The target is a heavy metal-responsive transcriptional regulator from cyanobacteria (Cyanophyceae), possibly just one domain of the full protein.

Target sequence: MKIGELSSKSQVPIKTIRYYEEIGLLPVPERTEGHFRLFPSETIERLLFIKRLQMLGLSLQEVKECLAVFDRGELPCAELRVKLERHIKATDLQIQELTALRQQLYDTLQNWDENPQPQANIICPNLQI

The starting design is a helical minibinder of 73 residues: SRRAYFRKMRRVATEFLRAQGQSEAVVDEAVALATAAEEEGEAPEDAEDVLFMYFKDQGIPVEERFKFLARLQ

In silico complex, binder last:
Amino acid sequence: MKIGELSSKSQVPIKTIRYYEEIGLLPVPERTEGHFRLFPSETIERLLFIKRLQMLGLSLQEVKECLAVFDRGELPCAELRVKLERHIKATDLQIQELTALRQQLYDTLQNWDENPQPQANIICPNLQI
Amino acid sequence: SRRAYFRKMRRVATEFLRAQGQSEAVVDEAVALATAAEEEGEAPEDAEDVLFMYFKDQGIPVEERFKFLARLQ
């Protein structure tokens, strides 16, 4: 199918399809006599797979690694599981950091002095700790 | 309109390729590809893709080829 039909059927913007081909996520398709690229119908599922993994926070390099396993004739499931577990762990650490920050904000405001006295070389007397 | 869009495509392709230092033979071929696509009733996005790939064949980097497409919008 030509790129316009591929975009319509996959719901992936044409500019995104061009980019994925340029970075090697899509196989180089054959061209017609009129120089139109012809994408095989399997490209629809490949595009959807790429988008699903990106929505889960995987990098394009990580997606490319999963597709390389598939392109060798193997299921990428074990490779994908390792990547997803890694992302869960990284996400857990971010939640812990944001939780600690939220607590710091509460602690900073707990004894906030609404009538602070000026102090030499101090920008905000309430924000010294 | 369709005709105005293909006229813009040929004009922008000509300007772009000349700015890239491409020969007049390359410019003429790009114009011919856009014209043939118009005459065959091809969708504008498919004709844009023909030019995008033709520019790749001429060694134009992907970043520059995306700048060409941006000028058509």
């Amino acid at each position: 199918m030509k790129i316009g039909e591929l975009s319509s059927k996959s719901q992936v913007p044409i500019k995104t399809i061009r980019y994925y081909e340029e970075i090697g996520l899509l196989p180089v398709p054959e061209r017609t006599e009129g120089h139109f690229r012809l994408f095989p119908s399997e490209t629809i599922e490949r595009l959807l797979f790429i988008k699903r993994l990106q929505m889960l926070g995987l990098s394009l390099q990580e997606v490319k690694e999963c597709l390389a396993v598939f392109d060798r004739g193997e299921l990428p499931c074990a490779e994908l599981r390792v990547k997803l577990e890694r992302h869960i762990k990284a996400t857990d650490l971010q939640i812990q950091e944001l939780t600690a920050l939220r607590q710091q904000l509460y602690d900073t405001l707990q004894n906030w002095d609404e009538n602070p006295q000026p102090q030499a070389n101090i920008i905000c007397p309430n924000l010294q700790i | 309109s369709r005709r105005a869009y293909f006229r813009k495509m040929r004009r922008v392709a000509t300007e772009f390729l000349r700015a890239q230092g491409q020969s007049e033979a390359v410019v003429d071929e790009a114009v011919a590809l856009a014209t043939a696509a118009e005459e065959e009733g091809e969708a504008p996005e498919d004709a844009e893709d023909v030019l995008f790939m033709y520019f790749k064949d001429q060694g134009i980097p992907v970043e520059e080829r995306f700048k060409f497409l941006a000028r058509l919008q």

The site combines a helical surface (target residues I3, G4, I14, K15, R18, Y19, E21 and E22) with loop residues (K2, R31, G34, H35, F36 and R37). It is rich in positive charge, with a few acidic and nonpolar side chains mixed in. The binder meets it mainly through helices 3 and 4, with help from helix 2 and a loop.

Every structure and every effect on binding described here is predicted by computation, and none is measured. Each candidate makes one swap in the binder and is compared with the best design so far.

## Candidate 1: M53Q

In the starting design, M53 on helix 3 lies against the target's R31 and R37. Replacing it with glutamine is expected to reduce affinity sharply, so the starting design is kept.

The modelled binder no longer settles into a reliable position. Glutamine is about as long as methionine but ends in a polar amide, which may be a poorer partner for the hydrocarbon stems of the arginines.

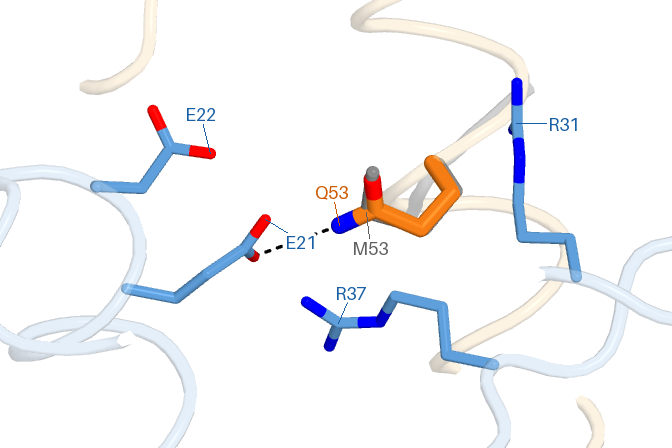
M53Q near target residues E21, E22, R31 and R37, with the old side chain in gray, the new one in orange and the target's residues in blue. The close-ups each come from a single predicted structure, whose polar contacts are dashed; some don't hold up in repeat predictions, and the text doesn't count them.

## Candidate 2: V50A

The binder's V50, also on helix 3, touches H35 and F36 in a target loop. Trimming it to alanine is expected to enhance affinity, and this becomes the best design so far.

A50 still touches both residues. Elsewhere, the binder's Y54 now rests against the target's H35, and the binder's D57 forms a hydrogen bond to that histidine, while the binder's K56 loses its salt bridges to the target's E21 and E22. The smaller side chain probably lets helix 3 sit more snugly against the loop, and alanine also suits a helix better than valine does.

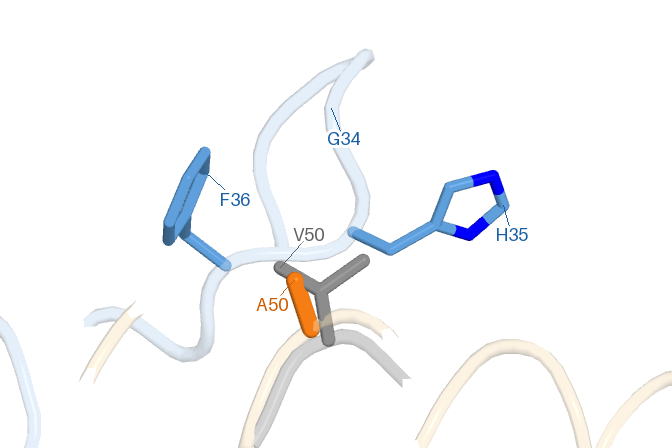
V50A beside target residues G34, H35 and F36.

## Candidate 3: M53Q

With A50 in place, glutamine is substituted for the binder's M53, the neighbor of target residues R31 and R37. Affinity is expected to fall, and methionine stays.

This time the complex keeps a defined arrangement, with Q53 touching both arginines. The penalty is milder than in candidate 1, which suggests that A50 makes the interface more tolerant of this swap.

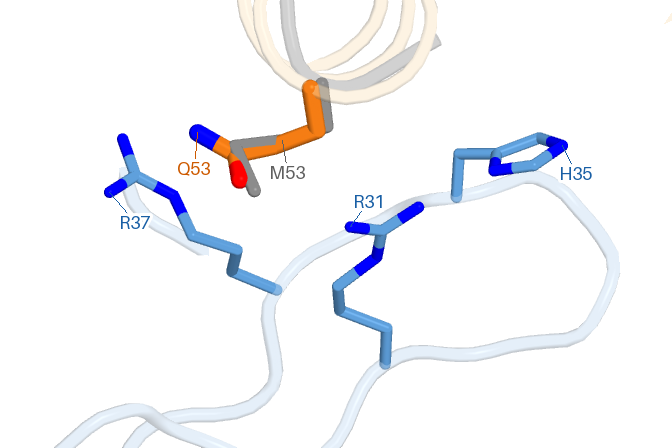
M53Q with target residues R31, H35 and R37.

## Candidate 4: E48L

E48 on the binder's helix 3 only grazes the target's R18. A leucine here is expected to reduce affinity and is not adopted.

L48 makes no lasting contact with the target. The glutamate may have contributed through longer-range attraction to this positive surface, which leucine gives up without gaining any packing.

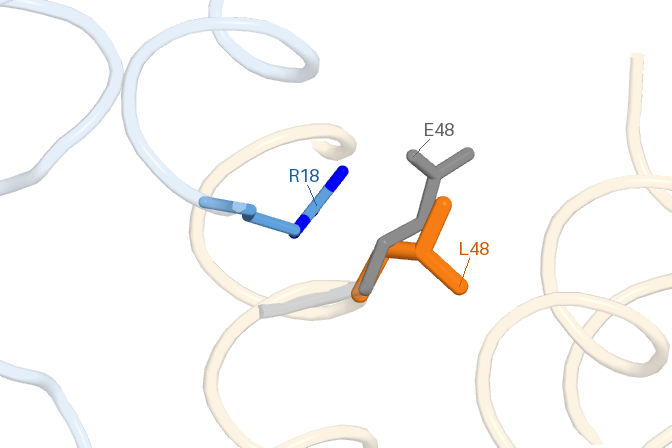
E48L and the target's R18.

## Candidate 5: D49Y

The binder's D49, on helix 3, touches the target's I3 and forms salt bridges with R18 and R37. With tyrosine in its place, a large loss of affinity is expected, and the swap is dropped.

No dependable complex emerges. The likely cause is that a small acid, well matched to the neighboring arginines, has given way to a bulky neutral ring.

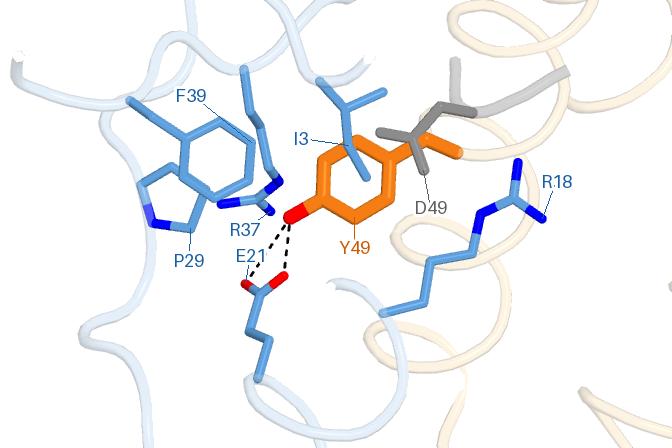
D49Y among target residues I3, R18, E21, P29, R37 and F39.

## Candidate 6: D49F

Here phenylalanine replaces the binder's D49, the contact for target residues I3, R18 and R37. This is expected to reduce affinity greatly, so aspartate remains.

The binder's placement is again uncertain. Since the ring fares badly with or without a hydroxyl, lost charge or added bulk is the probable cause, though these candidates cannot separate the two.

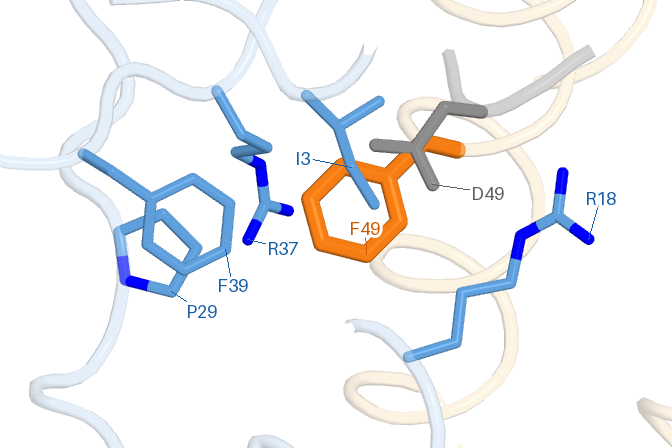
D49F among target residues I3, R18, P29, R37 and F39.

## Candidate 7: M53P

Proline takes the place of the binder's M53, which rests on the target's R31 and R37. Expected affinity drops steeply, and the candidate is set aside.

The prediction finds no convincing way to dock it. Proline lacks methionine's reach and cannot donate a backbone hydrogen bond, so it probably also distorts helix 3, which carries much of the interface.

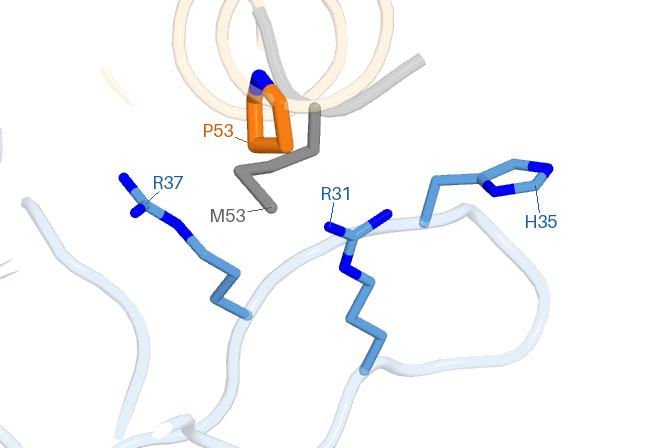
M53P with target residues R31, H35 and R37.

## Candidate 8: M53E

This swap puts an acid where the binder's M53 meets the target's R31 and R37. It is expected to reduce affinity and is not carried forward.

E53 keeps contact with both arginines and even forms salt bridges to them, so the contacts alone do not explain the loss. Perhaps stripping water from the carboxylate costs more than it returns, especially as the binder's D49 and D57 already pair with these arginines.

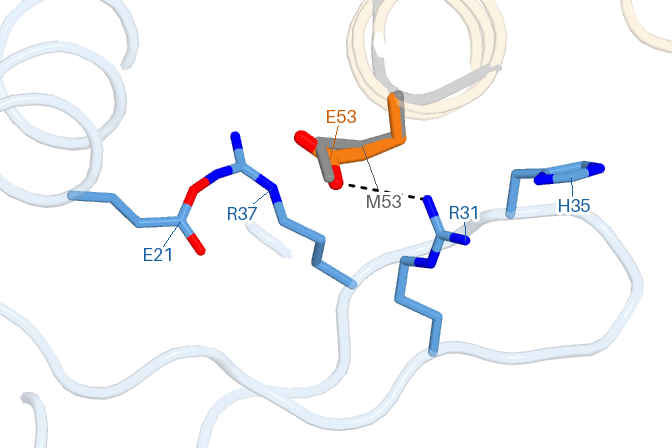
M53E with target residues E21, R31, H35 and R37.

## Candidate 9: M53I

Isoleucine, another nonpolar residue, replaces the binder's M53 against target residues R31 and R37. The expected result is lower affinity, leaving the best design so far unchanged.

I53 touches both arginines, but the hydrogen bond from the binder's D57 to the target's H35 disappears. A shorter side chain that branches near the backbone may shift the local fit, so being nonpolar seems insufficient.

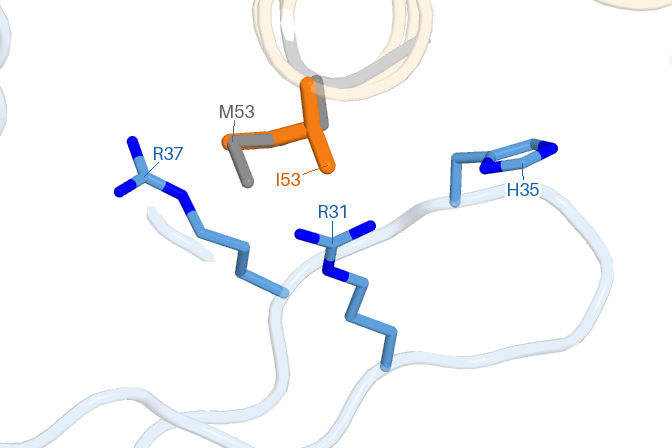
M53I with target residues R31, H35 and R37.

## Candidate 10: M53F

The binder's M53, alongside the target's R31 and R37, becomes phenylalanine. Affinity is expected to suffer badly, and methionine is retained.

The model cannot place this binder with confidence. Aromatic rings often stack well on arginine, but a rigid ring may not fit the space that a flexible methionine occupies here.

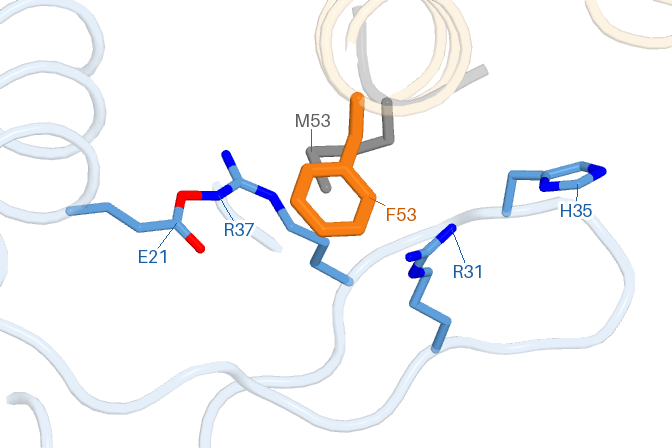
M53F with target residues E21, R31, H35 and R37.

## Candidate 11: L69K

On helix 4, the binder's L69 leans against the target's R18. Changing it to lysine is expected to reduce affinity severely, so leucine stays.

No well-defined binding arrangement remains. The swap replaces a nonpolar contact with a positive charge near the target's R18 and K15, where it is probably repelled.

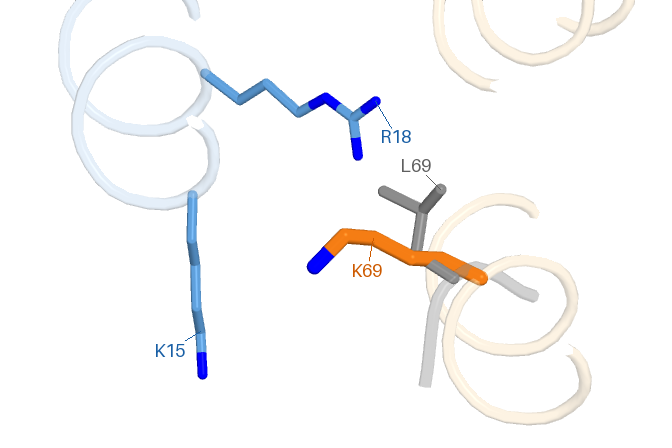
L69K near target residues K15 and R18.

## Candidate 12: D46Y

The binder's D46, on helix 3, touches the target's K2 and F36 and hydrogen-bonds to the backbone of G4. Tyrosine here is expected to bring a major drop in affinity and is rejected.

The resulting complex is too uncertain to read for contacts. A short carboxylate is well suited to approaching exposed backbone beside a lysine, whereas a large ring probably crowds the spot and forfeits the hydrogen bond.

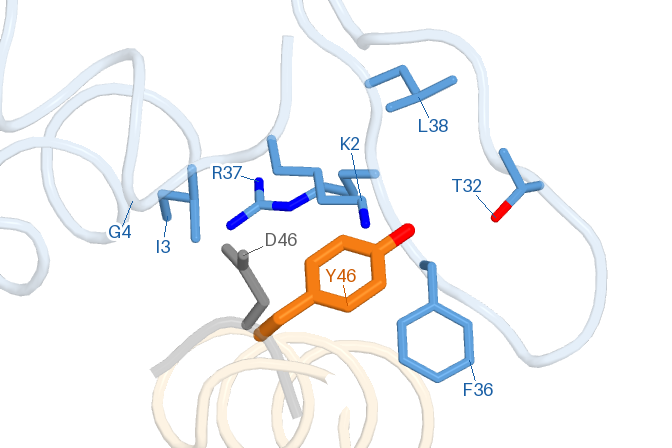
D46Y among target residues K2, I3, G4, T32, F36, R37 and L38.

## Candidate 13: M53W

Tryptophan is substituted for the binder's M53, which contacts the target's R31 and R37. Much weaker affinity is expected, and the swap is discarded.

As with phenylalanine, the binder finds no reliable position. Together with the other swaps here, this suggests a space suited to a slender, flexible, nonpolar chain.

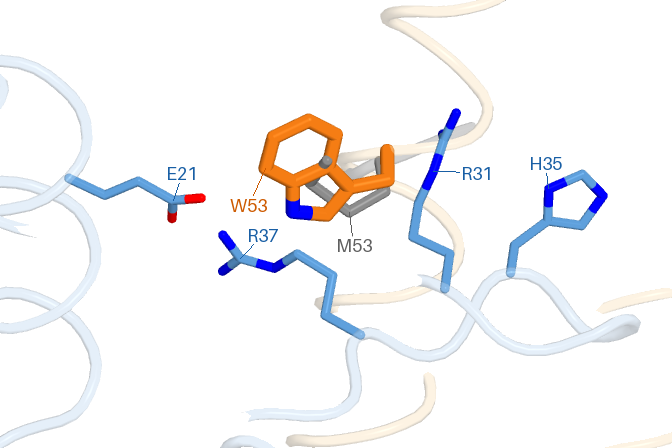
M53W with target residues E21, R31, H35 and R37.

## Candidate 14: E48R

This swap reverses the charge of the binder's E48, which makes only marginal contact with the target's R18. It is expected to reduce affinity drastically, so glutamate is kept.

The prediction gives no trustworthy complex. Removing the charge with leucine is unfavorable and reversing it is more so, a pattern consistent with this position sensing the target's positive surface.

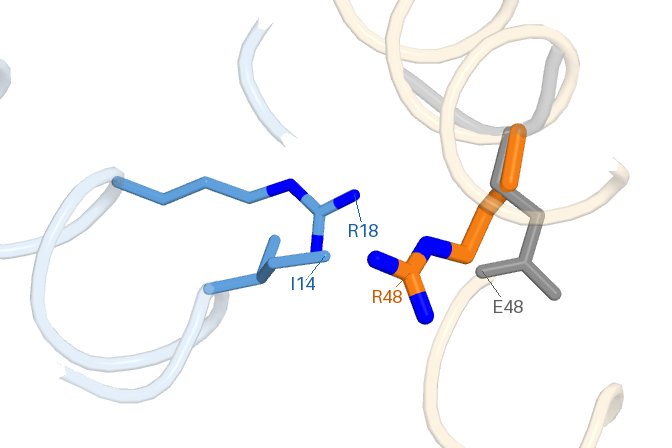
E48R near target residues I14 and R18, with the variant laid onto the earlier design's pose.

## Candidate 15: V62Y

The binder's V62, on helix 4, touches the target's E22. With tyrosine there, affinity is expected to rise, and this candidate, which also carries A50, becomes the best design so far.

Y62 keeps the contact with E22 and reaches the target's Y19 as well. The larger ring probably covers surface that valine cannot reach, while its hydroxyl suits a partly polar setting.

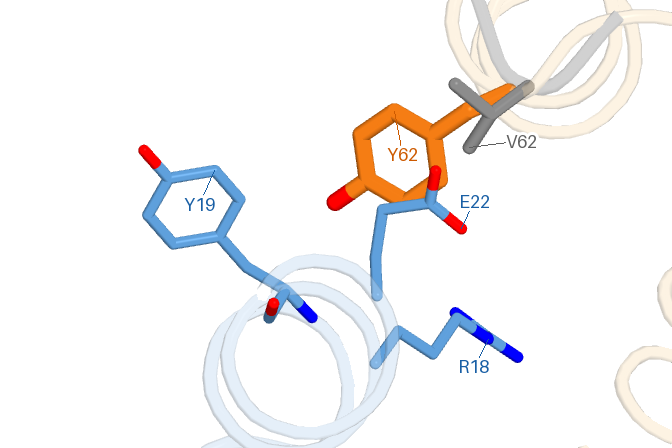
V62Y beside target residues R18, Y19 and E22.

## Candidate 16: E42R

From a binder loop, E42 forms a salt bridge with the target's K2 and touches F36. An arginine is expected to reduce affinity by a wide margin and is not kept.

R42 still touches F36, but its positive charge now lies close to K2. Turning attraction into repulsion is the likely reason for the loss.

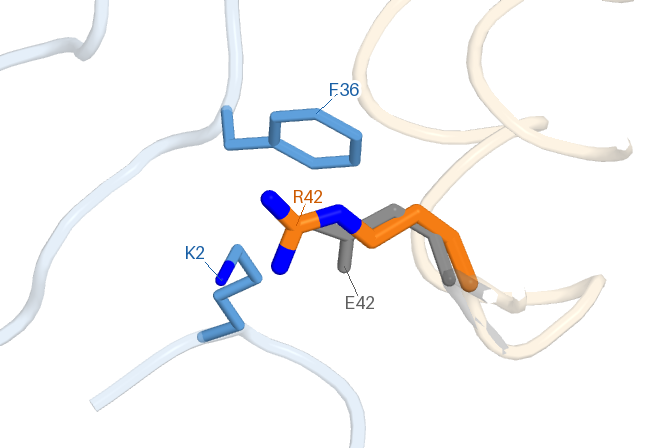
E42R with target residues K2 and F36.

## The final design

The best design overall is candidate 15, which is the starting design with V50A+V62Y: SRRAYFRKMRRVATEFLRAQGQSEAVVDEAVALATAAEEEGEAPEDAEDALFMYFKDQGIPYEERFKFLARLQ

Its interface is predicted with confidence, and its expected affinity is far higher than that of the starting design.

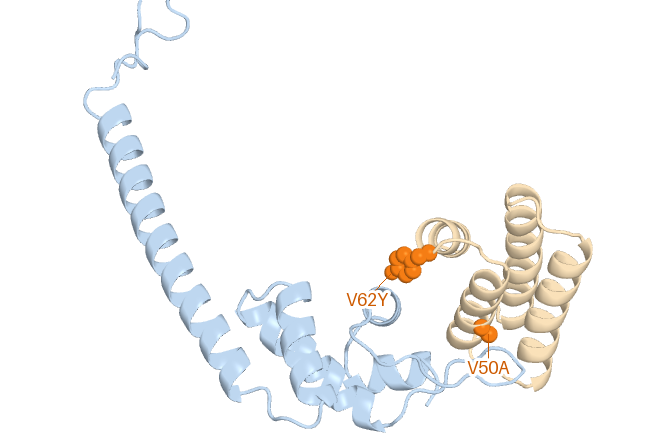
The whole final complex, with the target in pale blue, the binder in pale orange and the side chains that differ from the start as orange spheres.

## What this target wants from a binder

The predictions favor acidic side chains facing the target's positive residues. On the binder, that means D49 for the target's R18 and R37, E42 for K2, and D46 for K2 and the G4 backbone, with E48 apparently helping from the edge. The binder's D57 (to the target's R31 and H35) and R65 (to E22) add polar contacts, though neither is varied here.

The other positions appear to need the right shape. The predictions favor a small alanine at binder position 50 against the target's H35 and F36, methionine at 53 against R31 and R37, tyrosine at 62 against Y19 and E22, and leucine at 69 against R18.

They disfavor positive charge at binder positions 42, 48 and 69, loss of the acid at 48, and aromatic rings at 46, 49 and 53. At 53, proline and polar or branched replacements also lower expected affinity, even when they add salt bridges.